User: Which surface of bacterioferritin does this nanobody cover?

Target: MSKKIIDALNIDRAMELGAIVQYMGHHYEAEGMESPAIIEIFKKTAIDEMKHAEKLAERIVYLGGTPVQKPTEIKRGGEIKSMIEDDLGAENGAIKRYKEHIKLCIEEGDPTTRLMLEEILGDEEGHADTWETTLGSR

Starting nanobody: EVQLVESGGGLVQPGRSLTLSCAASGFTIGPLVLGWYRQAPGKQRELVAAILQIREAYADSVKGRFTISRDNAKNSIYLQMNSLRPEDTALYYCAAFNVVLLEQYWGQGTQVTVSS

Co-folded model of the target and the binder:
Amino acid sequence: MSKKIIDALNIDRAMELGAIVQYMGHHYEAEGMESPAIIEIFKKTAIDEMKHAEKLAERIVYLGGTPVQKPTEIKRGGEIKSMIEDDLGAENGAIKRYKEHIKLCIEEGDPTTRLMLEEILGDEEGHADTWETTLGSR
Amino acid sequence: EVQLVESGGGLVQPGRSLTLSCAASGFTIGPLVLGWYRQAPGKQRELVAAILQIREAYADSVKGRFTISRDNAKNSIYLQMNSLRPEDTALYYCAAFNVVLLEQYWGQGTQVTVSS
């Protein structure tokens, strides 16, 4: 029962660790442009992903697993628009994956993990909405 | 014609509060990165607060004291400044940034002076 959930949560954790590194990279690389406001939003989004990675690790340990320490590969944008597009891509991937893992939690009878993932999904949808609106794609 | 017009500045005593307003015309603020900046005499312009949709960011020197907000229906941006200190004295600018077009819009500024 828990093995499938533990494996899914570790996939999620690896992606969250990747998001932290990617978003902080964009925070530093955007430095010196005429939009210092957006570099702070990159950092704040990365901090949200740190909180997600923490919640995932705590749940993995509770279920008897070992939290992953290796992040996924990241993308490194060139211009600020490309940075936002890459981060939106990461958010959209997370949204799709969390929806799949929520279904797994229902199938495995783990409502506590399901609730945690639903809360994280809400955060990721908020991040994606911010970037979609900023890019004029919605 | 594109404009940002700040208002609400003035002379206030330390510890008091002010609300700055910024009205935008000629464009909608909805998709833009919005911010308040300030420049004290002889110093570089610095970010005070920023907002993108509901995501807010603040300079460390104002965290817990200042709050940025927006009202899309009024096409306006606000800065609530509480517990003002003499070092908050500066010309405050409203700004909007379009990341797609790489365009920036700036107001003329409103002076805030915090003095006994």

Advisor: It covers a mostly helical patch, including target Pro36 to Ile41 and Thr130 to Leu135, using all three CDR loops and some framework. Numbering is sequential along each chain and follows no antibody scheme. All structures and binding outcomes here are computed, and none is measured.

User: Binder Val100, in CDR3, rests against target Leu135. Will the target be bound less tightly after V100Y?

Advisor: Yes, less tightly, by prediction. The mutant has no reliable modelled position on the target, so contacts cannot explain the loss. Valine stays.

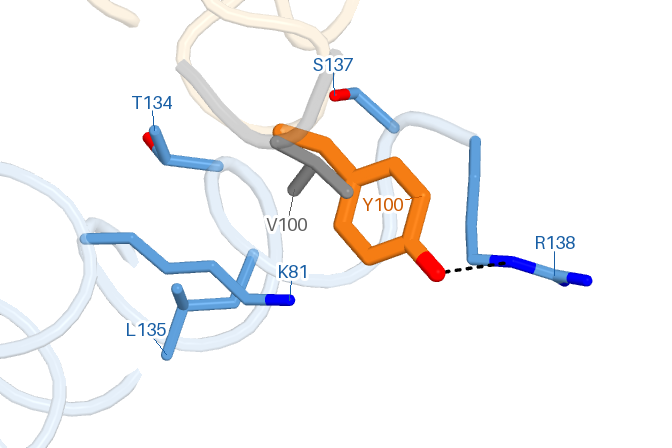
V100Y near target Lys81, Thr134 and Leu135, with the old side chain gray, the new one orange and target residues blue. Only one of the repeated predictions is pictured each time, with dashes for its possible hydrogen bonds; some don't hold up in repeat predictions, and the text doesn't count them.

User: In CDR2, Ile54 has no lasting contact, while Arg55 hydrogen-bonds to target Thr45, forms a salt bridge with Asp48 and touches Thr130. Does I54R with R55I undermine what the parent does well?

Advisor: No, it is predicted to build on it, and this mutant becomes the parent. Binder Arg54 finds no steady partner, but Ile55 lies against target Ile41, Lys44 and Thr130, and binder Val99 reaches target Ile80. Nonpolar packing may suit this spot better than the salt bridge, though the swaps are not separated.

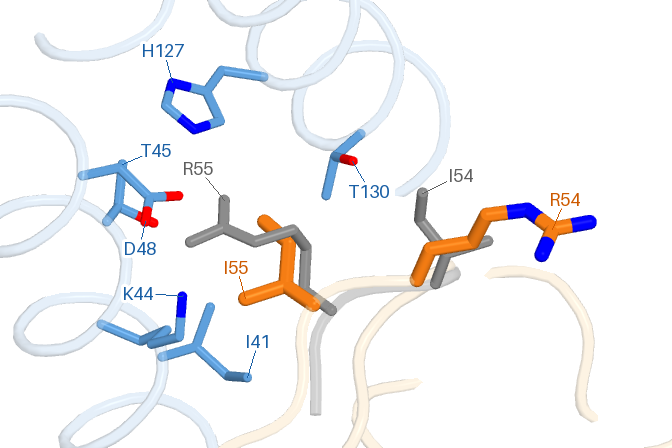
R55I and I54R with target Ile41, Lys44, Thr45, Asp48 and Thr130.

User: Binder Val33 touches target Ala37 and Ile38; Leu52 meets target Ile41, Thr130, Trp131 and Thr134; Phe97 meets target Ser35 and Ile80. Is binding preserved with V33L, L52W and F97Y?

Advisor: No, predicted binding is reduced. Binder Leu33 adds target Ile41, Trp52 reaches target Ile38 and Ile84, and both Trp52 and Tyr97 form hydrogen bonds. However, binder Val100 loses target Leu135, so the added bulk may disturb the fit elsewhere. The parent stays.

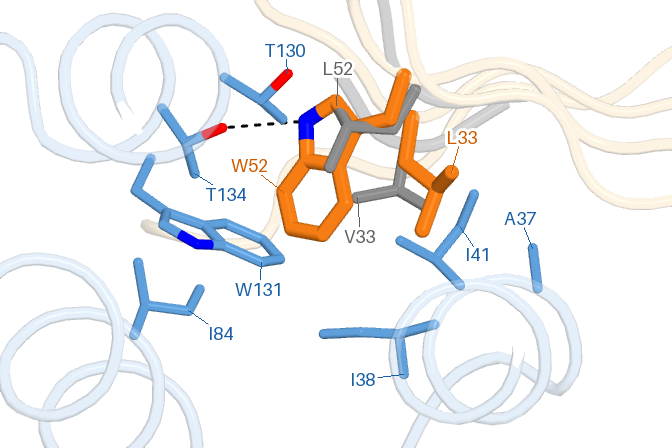
L52W and V33L with target Ala37, Ile38, Ile41, Trp131 and Thr134.

User: Gln53, in CDR2, lies against target Thr130 and Thr133. Is Q53G likely to gain or lose affinity?

Advisor: It is expected to gain affinity, and is carried forward. Glycine only grazes target Thr130, but binder Ile55 now reaches target His127 and Trp131. Removing the side chain may let the loop settle closer to the helix.

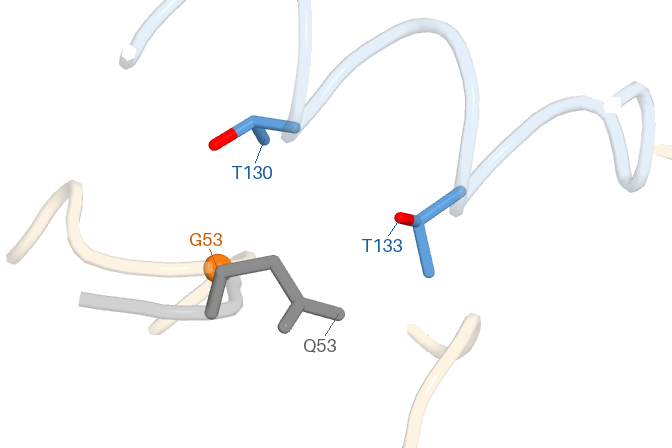
Q53G beside target Thr130 and Thr133.

User: Pro31, in CDR1, contacts target Thr133, and Leu102, in CDR3, brushes target Glu34. Say we introduce P31G and L102Q. Gain, loss or no real change?

Advisor: No real change is predicted, so neither swap is kept. Binder Gly31 skims target Thr133 and Thr134, while Gln102 hydrogen-bonds to target Glu79. The new bond may offset the lost packing, or both may matter little.

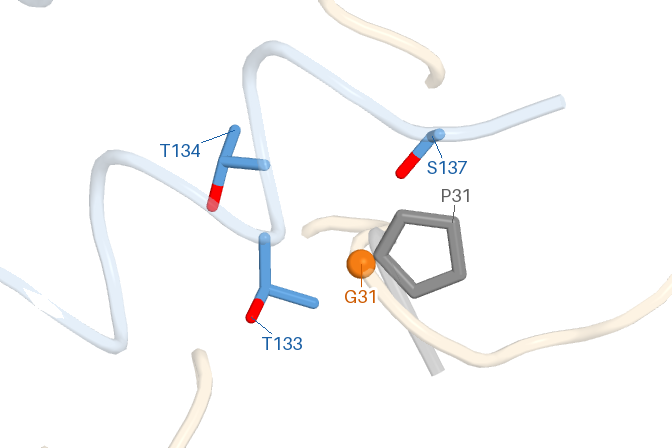
P31G beside target Thr133, Thr134 and Ser137.

User: Binder Val33 sits against target Ala37 and Ile38, Ile51 grazes target Ile41, and Arg54 now touches target Gly126 and bonds to the backbone of Gly122. Will binding be less tight after V33N, I51R and R54S?

Advisor: Yes, far less tight in the prediction, and the parent stands. Binder Asn33 bonds to the backbone of target Glu34, Arg51 hardly reaches target Ala37, and Ser54 has no stable partner. Binder Ala50 also loses target Ile41. A polar group on a nonpolar patch is a plausible cost, but any of the swaps could contribute.

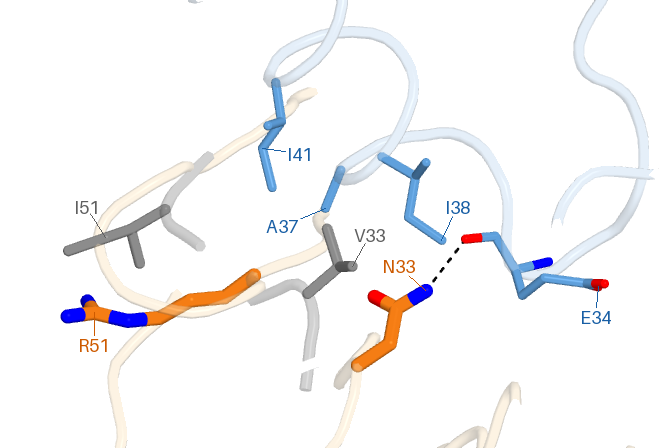
V33N and I51R with target Glu34, Ala37, Ile38 and Ile41.

User: Binder Leu52 sits among target Ile41, Thr130, Trp131 and Thr134. Does L52Y undermine the parent's binding?

Advisor: Yes, it undermines predicted binding severely and is dropped. Tyrosine keeps those neighbours, adds target Ile38 and hydrogen-bonds to Thr134. Yet binder Pro31, Val99 and Val100 lose target Thr133, Lys81 and Leu135, respectively. The ring probably takes too much room, pushing the other loops away.

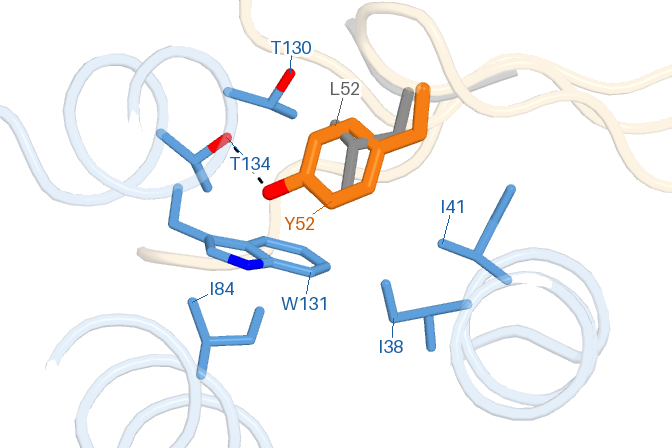
L52Y among target Ile38, Ile41, Thr130, Trp131 and Thr134.

User: Binder Leu52 occupies that same hollow, and Phe97 touches target Glu34 and Ser35. Is binding preserved with L52T and F97Y?

Advisor: Yes, modelled binding is essentially preserved, and the parent is unchanged. Binder Thr52 gives up target Trp131 but hydrogen-bonds to Thr134, while binder Tyr97 keeps target Ser35. The backbone of binder Arg54 also bonds to target Thr130. These polar contacts may compensate for the reduced packing.

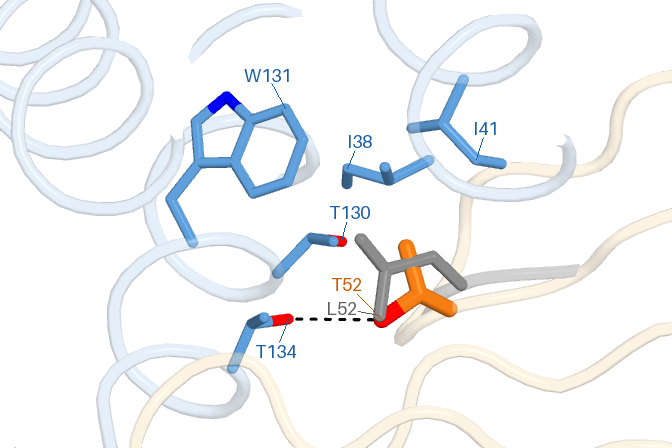
L52T among target Ile41, Thr130, Trp131 and Thr134.

User: Binder Leu52 is still in its hollow, while Glu56 and Gln104 lightly touch target Lys44 and Ser35, respectively. Is a mutant with L52N, E56T and Q104E likely to gain or lose affinity?

Advisor: Likely neither; computed affinity holds, and the parent stays. Binder Asn52 bonds to target Thr134 as threonine does, again suggesting that a small polar residue fits. Binder Thr56 remains marginal, and Glu104 hydrogen-bonds to target Ser35.

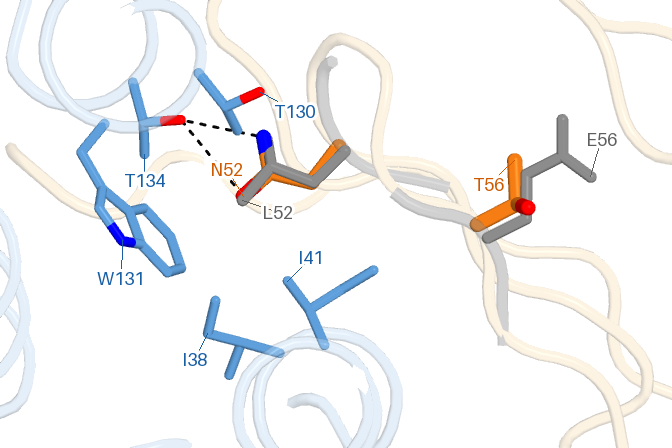
L52N and E56T with target Ile41, Thr130, Trp131 and Thr134.

User: Binder Val99 nestles against target Ile80, Lys81, Ile84 and Thr134, while Ile51 and Gln104 skim target Ile41 and Ser35. Say we make I51V, V99E and Q104Y. Gain, loss or no real change?

Advisor: A large predicted loss, so none is kept. There is no dependable model of this complex from which to read contacts. Burying glutamate's charge beside isoleucines could be costly, but that is only a chemical inference.

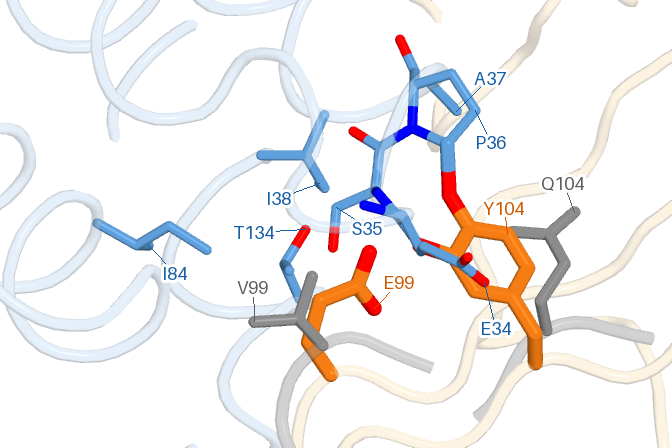
V99E and Q104Y with target Glu34, Ser35, Ile84 and Thr134.

User: Starting from those same residues and contacts, will the target be held less tightly after I51M, V99W and Q104S?

Advisor: Yes, predicted binding is weaker, and the parent remains. Binder Met51 and Ser104 scarcely engage, while Trp99 keeps valine's partners and adds target Leu135. Elsewhere, binder Pro31 loses target Thr133, Ala50 loses target Ile41, and Tyr37 loses its bond to target Ala37. The large ring may tilt the nanobody, though its effect is not isolated.

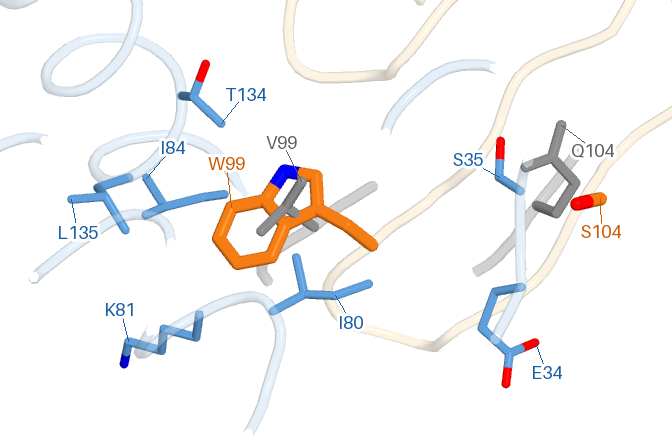
V99W and Q104S with target Glu34, Ile80, Lys81, Ile84 and Leu135.

User: Binder Gly30 grazes target Thr133, Leu52 fills the hollow by target Ile41 and Trp131, and Leu102 brushes target Glu34. Do G30R, L52T and L102R undermine what the parent does well?

Advisor: No, they are predicted to build on it, giving a new parent. Binder Arg30 lies along target Thr133 and bonds to the backbone of Arg138, and binder Thr52 bonds to target Thr134. Binder Arg102 and Arg54 form salt bridges with target Glu79 and Asp129, respectively. Charge pairing around the rim may help, but the credit belongs to the combination.

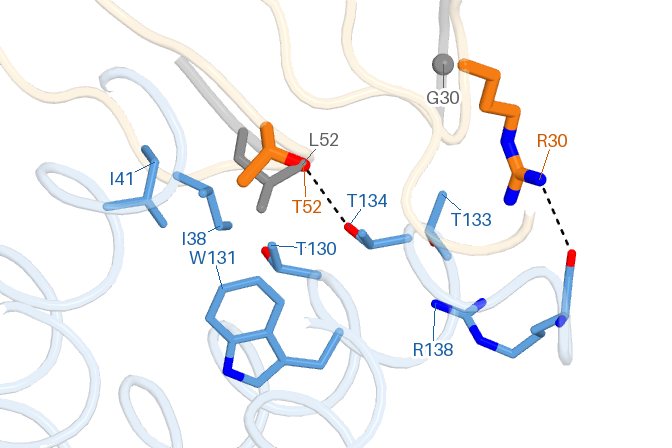
L52T and G30R with target Ile41, Thr133, Thr134 and Arg138.

User: Binder Thr52 now touches target Ile41 and bonds to Thr134. Is binding preserved in the T52F mutant?

Advisor: No, computed binding is sharply reduced, so threonine stays. Phenylalanine touches more of the hollow but cannot make the hydrogen bond. Binder Arg54 loses its salt bridge, and Arg30 its bond to target Arg138. As with tyrosine, the ring probably crowds the site.

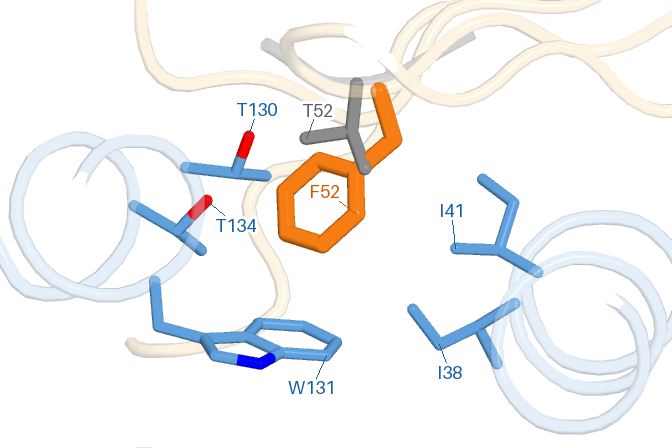
T52F among target Ile38, Ile41, Thr130, Trp131 and Thr134.

User: Gln104, in CDR3, just reaches target Met33. Is Q104H likely to gain or lose affinity?

Advisor: Likely neither; affinity is expected to hold, and glutamine stays. Histidine meets target Glu34 and Ser35 and bonds to the Glu34 backbone. At this edge, new contacts may merely replace those with water.

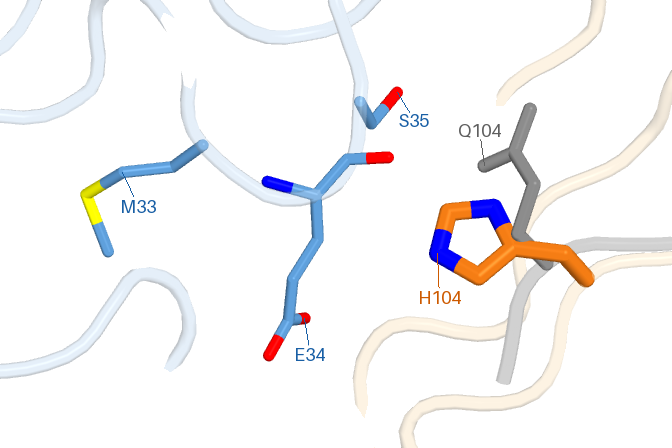
Q104H beside target Met33, Glu34 and Ser35.

User: Binder Ala50 touches target Ala37 and Ile41, Glu56 skims target Ile41 and Lys44, and Val100 meets target Leu135. Say we introduce A50F, E56W and V100R. Gain, loss or no real change?

Advisor: A large loss is predicted, and the parent stands. Binder Phe50 keeps only target Ala37, and Trp56 has no lasting partner. Binder Arg100 trades its packing for a backbone bond to target Lys81, whose positive charge now lies close to binder Arg102. Crowding and repulsion could both contribute.

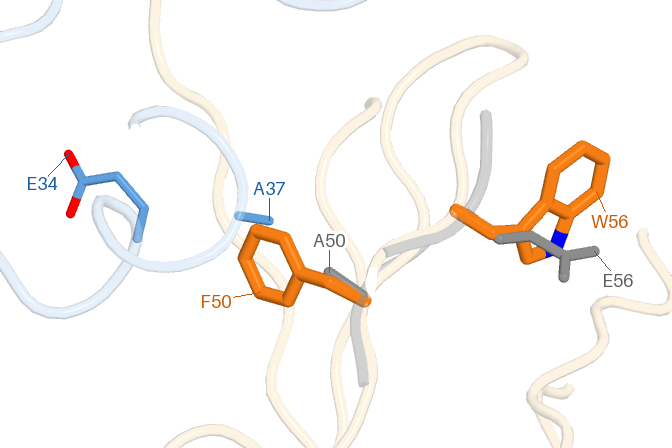
A50F and E56W near target Glu34 and Ala37, with the old binder laid onto the new pose.

User: Binder Arg30 contacts target Thr133 and the backbone of Arg138. Will the target be bound less tightly after R30E?

Advisor: No, about equally tightly by prediction, and arginine stays. Glutamate only brushes target Thr133. Since even a charge reversal is tolerated, the arginine's contacts probably contribute little.

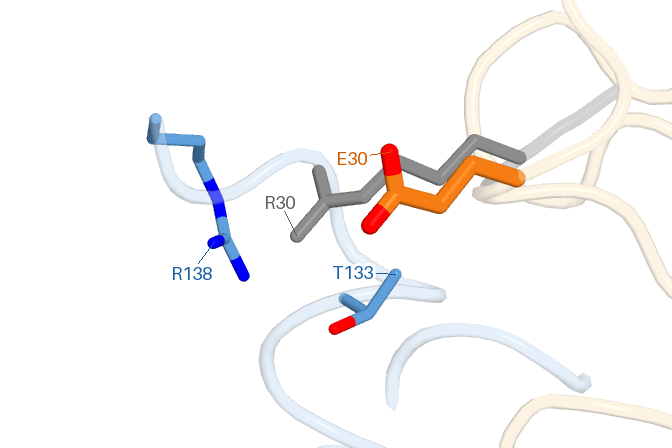
R30E beside target Thr133 and Arg138.

User: Binder Thr52 engages target Ile41 and Thr134, while Gly53 grazes target Thr130. Does T52L with G53E undermine the parent's binding?

Advisor: Yes, it undermines modelled binding and is not kept. Binder Leu52 regains its earlier packing, and Glu53 lies against target Thr130 and Thr133, but the backbone of binder Arg54 loses its bond to target Thr130. Leucine and threonine fare similarly in an earlier mutant, so losing glycine is the likelier cause.

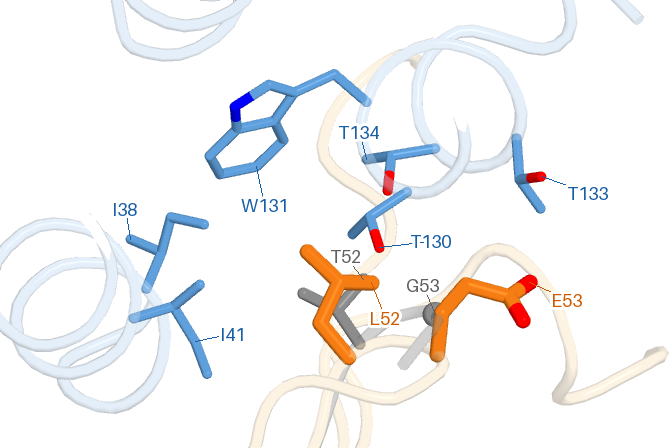
T52L and G53E with target Ile41, Thr130, Thr133 and Thr134.

User: Binder Pro31 skims target Thr133 and Thr134; Arg54 bonds to target Asp129 and Thr130; Ile55 touches target Ile41, Lys44, Thr45, His127 and Thr130. Is binding preserved with P31Q, R54N and I55N?

Advisor: No, predicted binding is greatly reduced, and the parent stays. Binder Gln31 meets target Gly136, Asn54 has no steady contact, and Asn55 only bonds to target Lys44 and touches Thr130. Losing both the salt bridge and the nonpolar packing probably loosens CDR2.

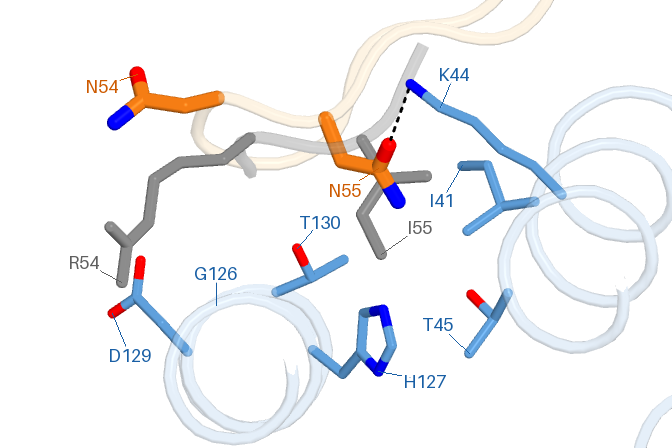
I55N and R54N with target Ile41, Lys44, His127, Asp129 and Thr130.

User: Which design is best overall, and what does this target want?

Advisor: The best carries G30R, L52T, Q53G, I54R, R55I and L102R. It is predicted to bind far better than the start, with a confidently modelled interface.

Its sequence: EVQLVESGGGLVQPGRSLTLSCAASGFTIRPLVLGWYRQAPGKQRELVAAITGRIEAYADSVKGRFTISRDNAKNSIYLQMNSLRPEDTALYYCAAFNVVLREQYWGQGTQVTVSS

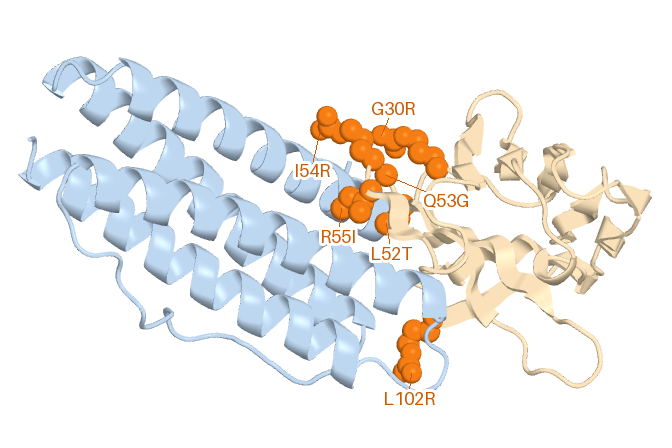
The final complex, with the target pale blue, the binder pale orange and side chains that differ from the start as orange spheres.

The predictions favor compact nonpolar side chains across the core. Binder Val33 and Ala50, with framework Tyr37 and Leu47, cover the target helix from Pro36 to Ile41. Binder Ile55 spans target Ile41 and Thr130, Val99 meets target Ile80 and Ile84, and Val100 meets target Leu135.

In CDR2, they favor glycine at 53 and a modest side chain at 52, where threonine, asparagine and leucine all appear to fit. Binder arginines at 54 and 102 pair with target Asp129 and Glu79, though neither is tested alone. Binder positions 30 and 104 tolerate change.

Above all, the predictions disfavor aromatic rings at binder position 52, even though they add contacts. Tyrosine at 100 also fares poorly. Less certainly, because those swaps come in combinations, they argue against bulk at binder positions 50 and 99, and against polar or charged replacements at 33, 55, 99 and 100.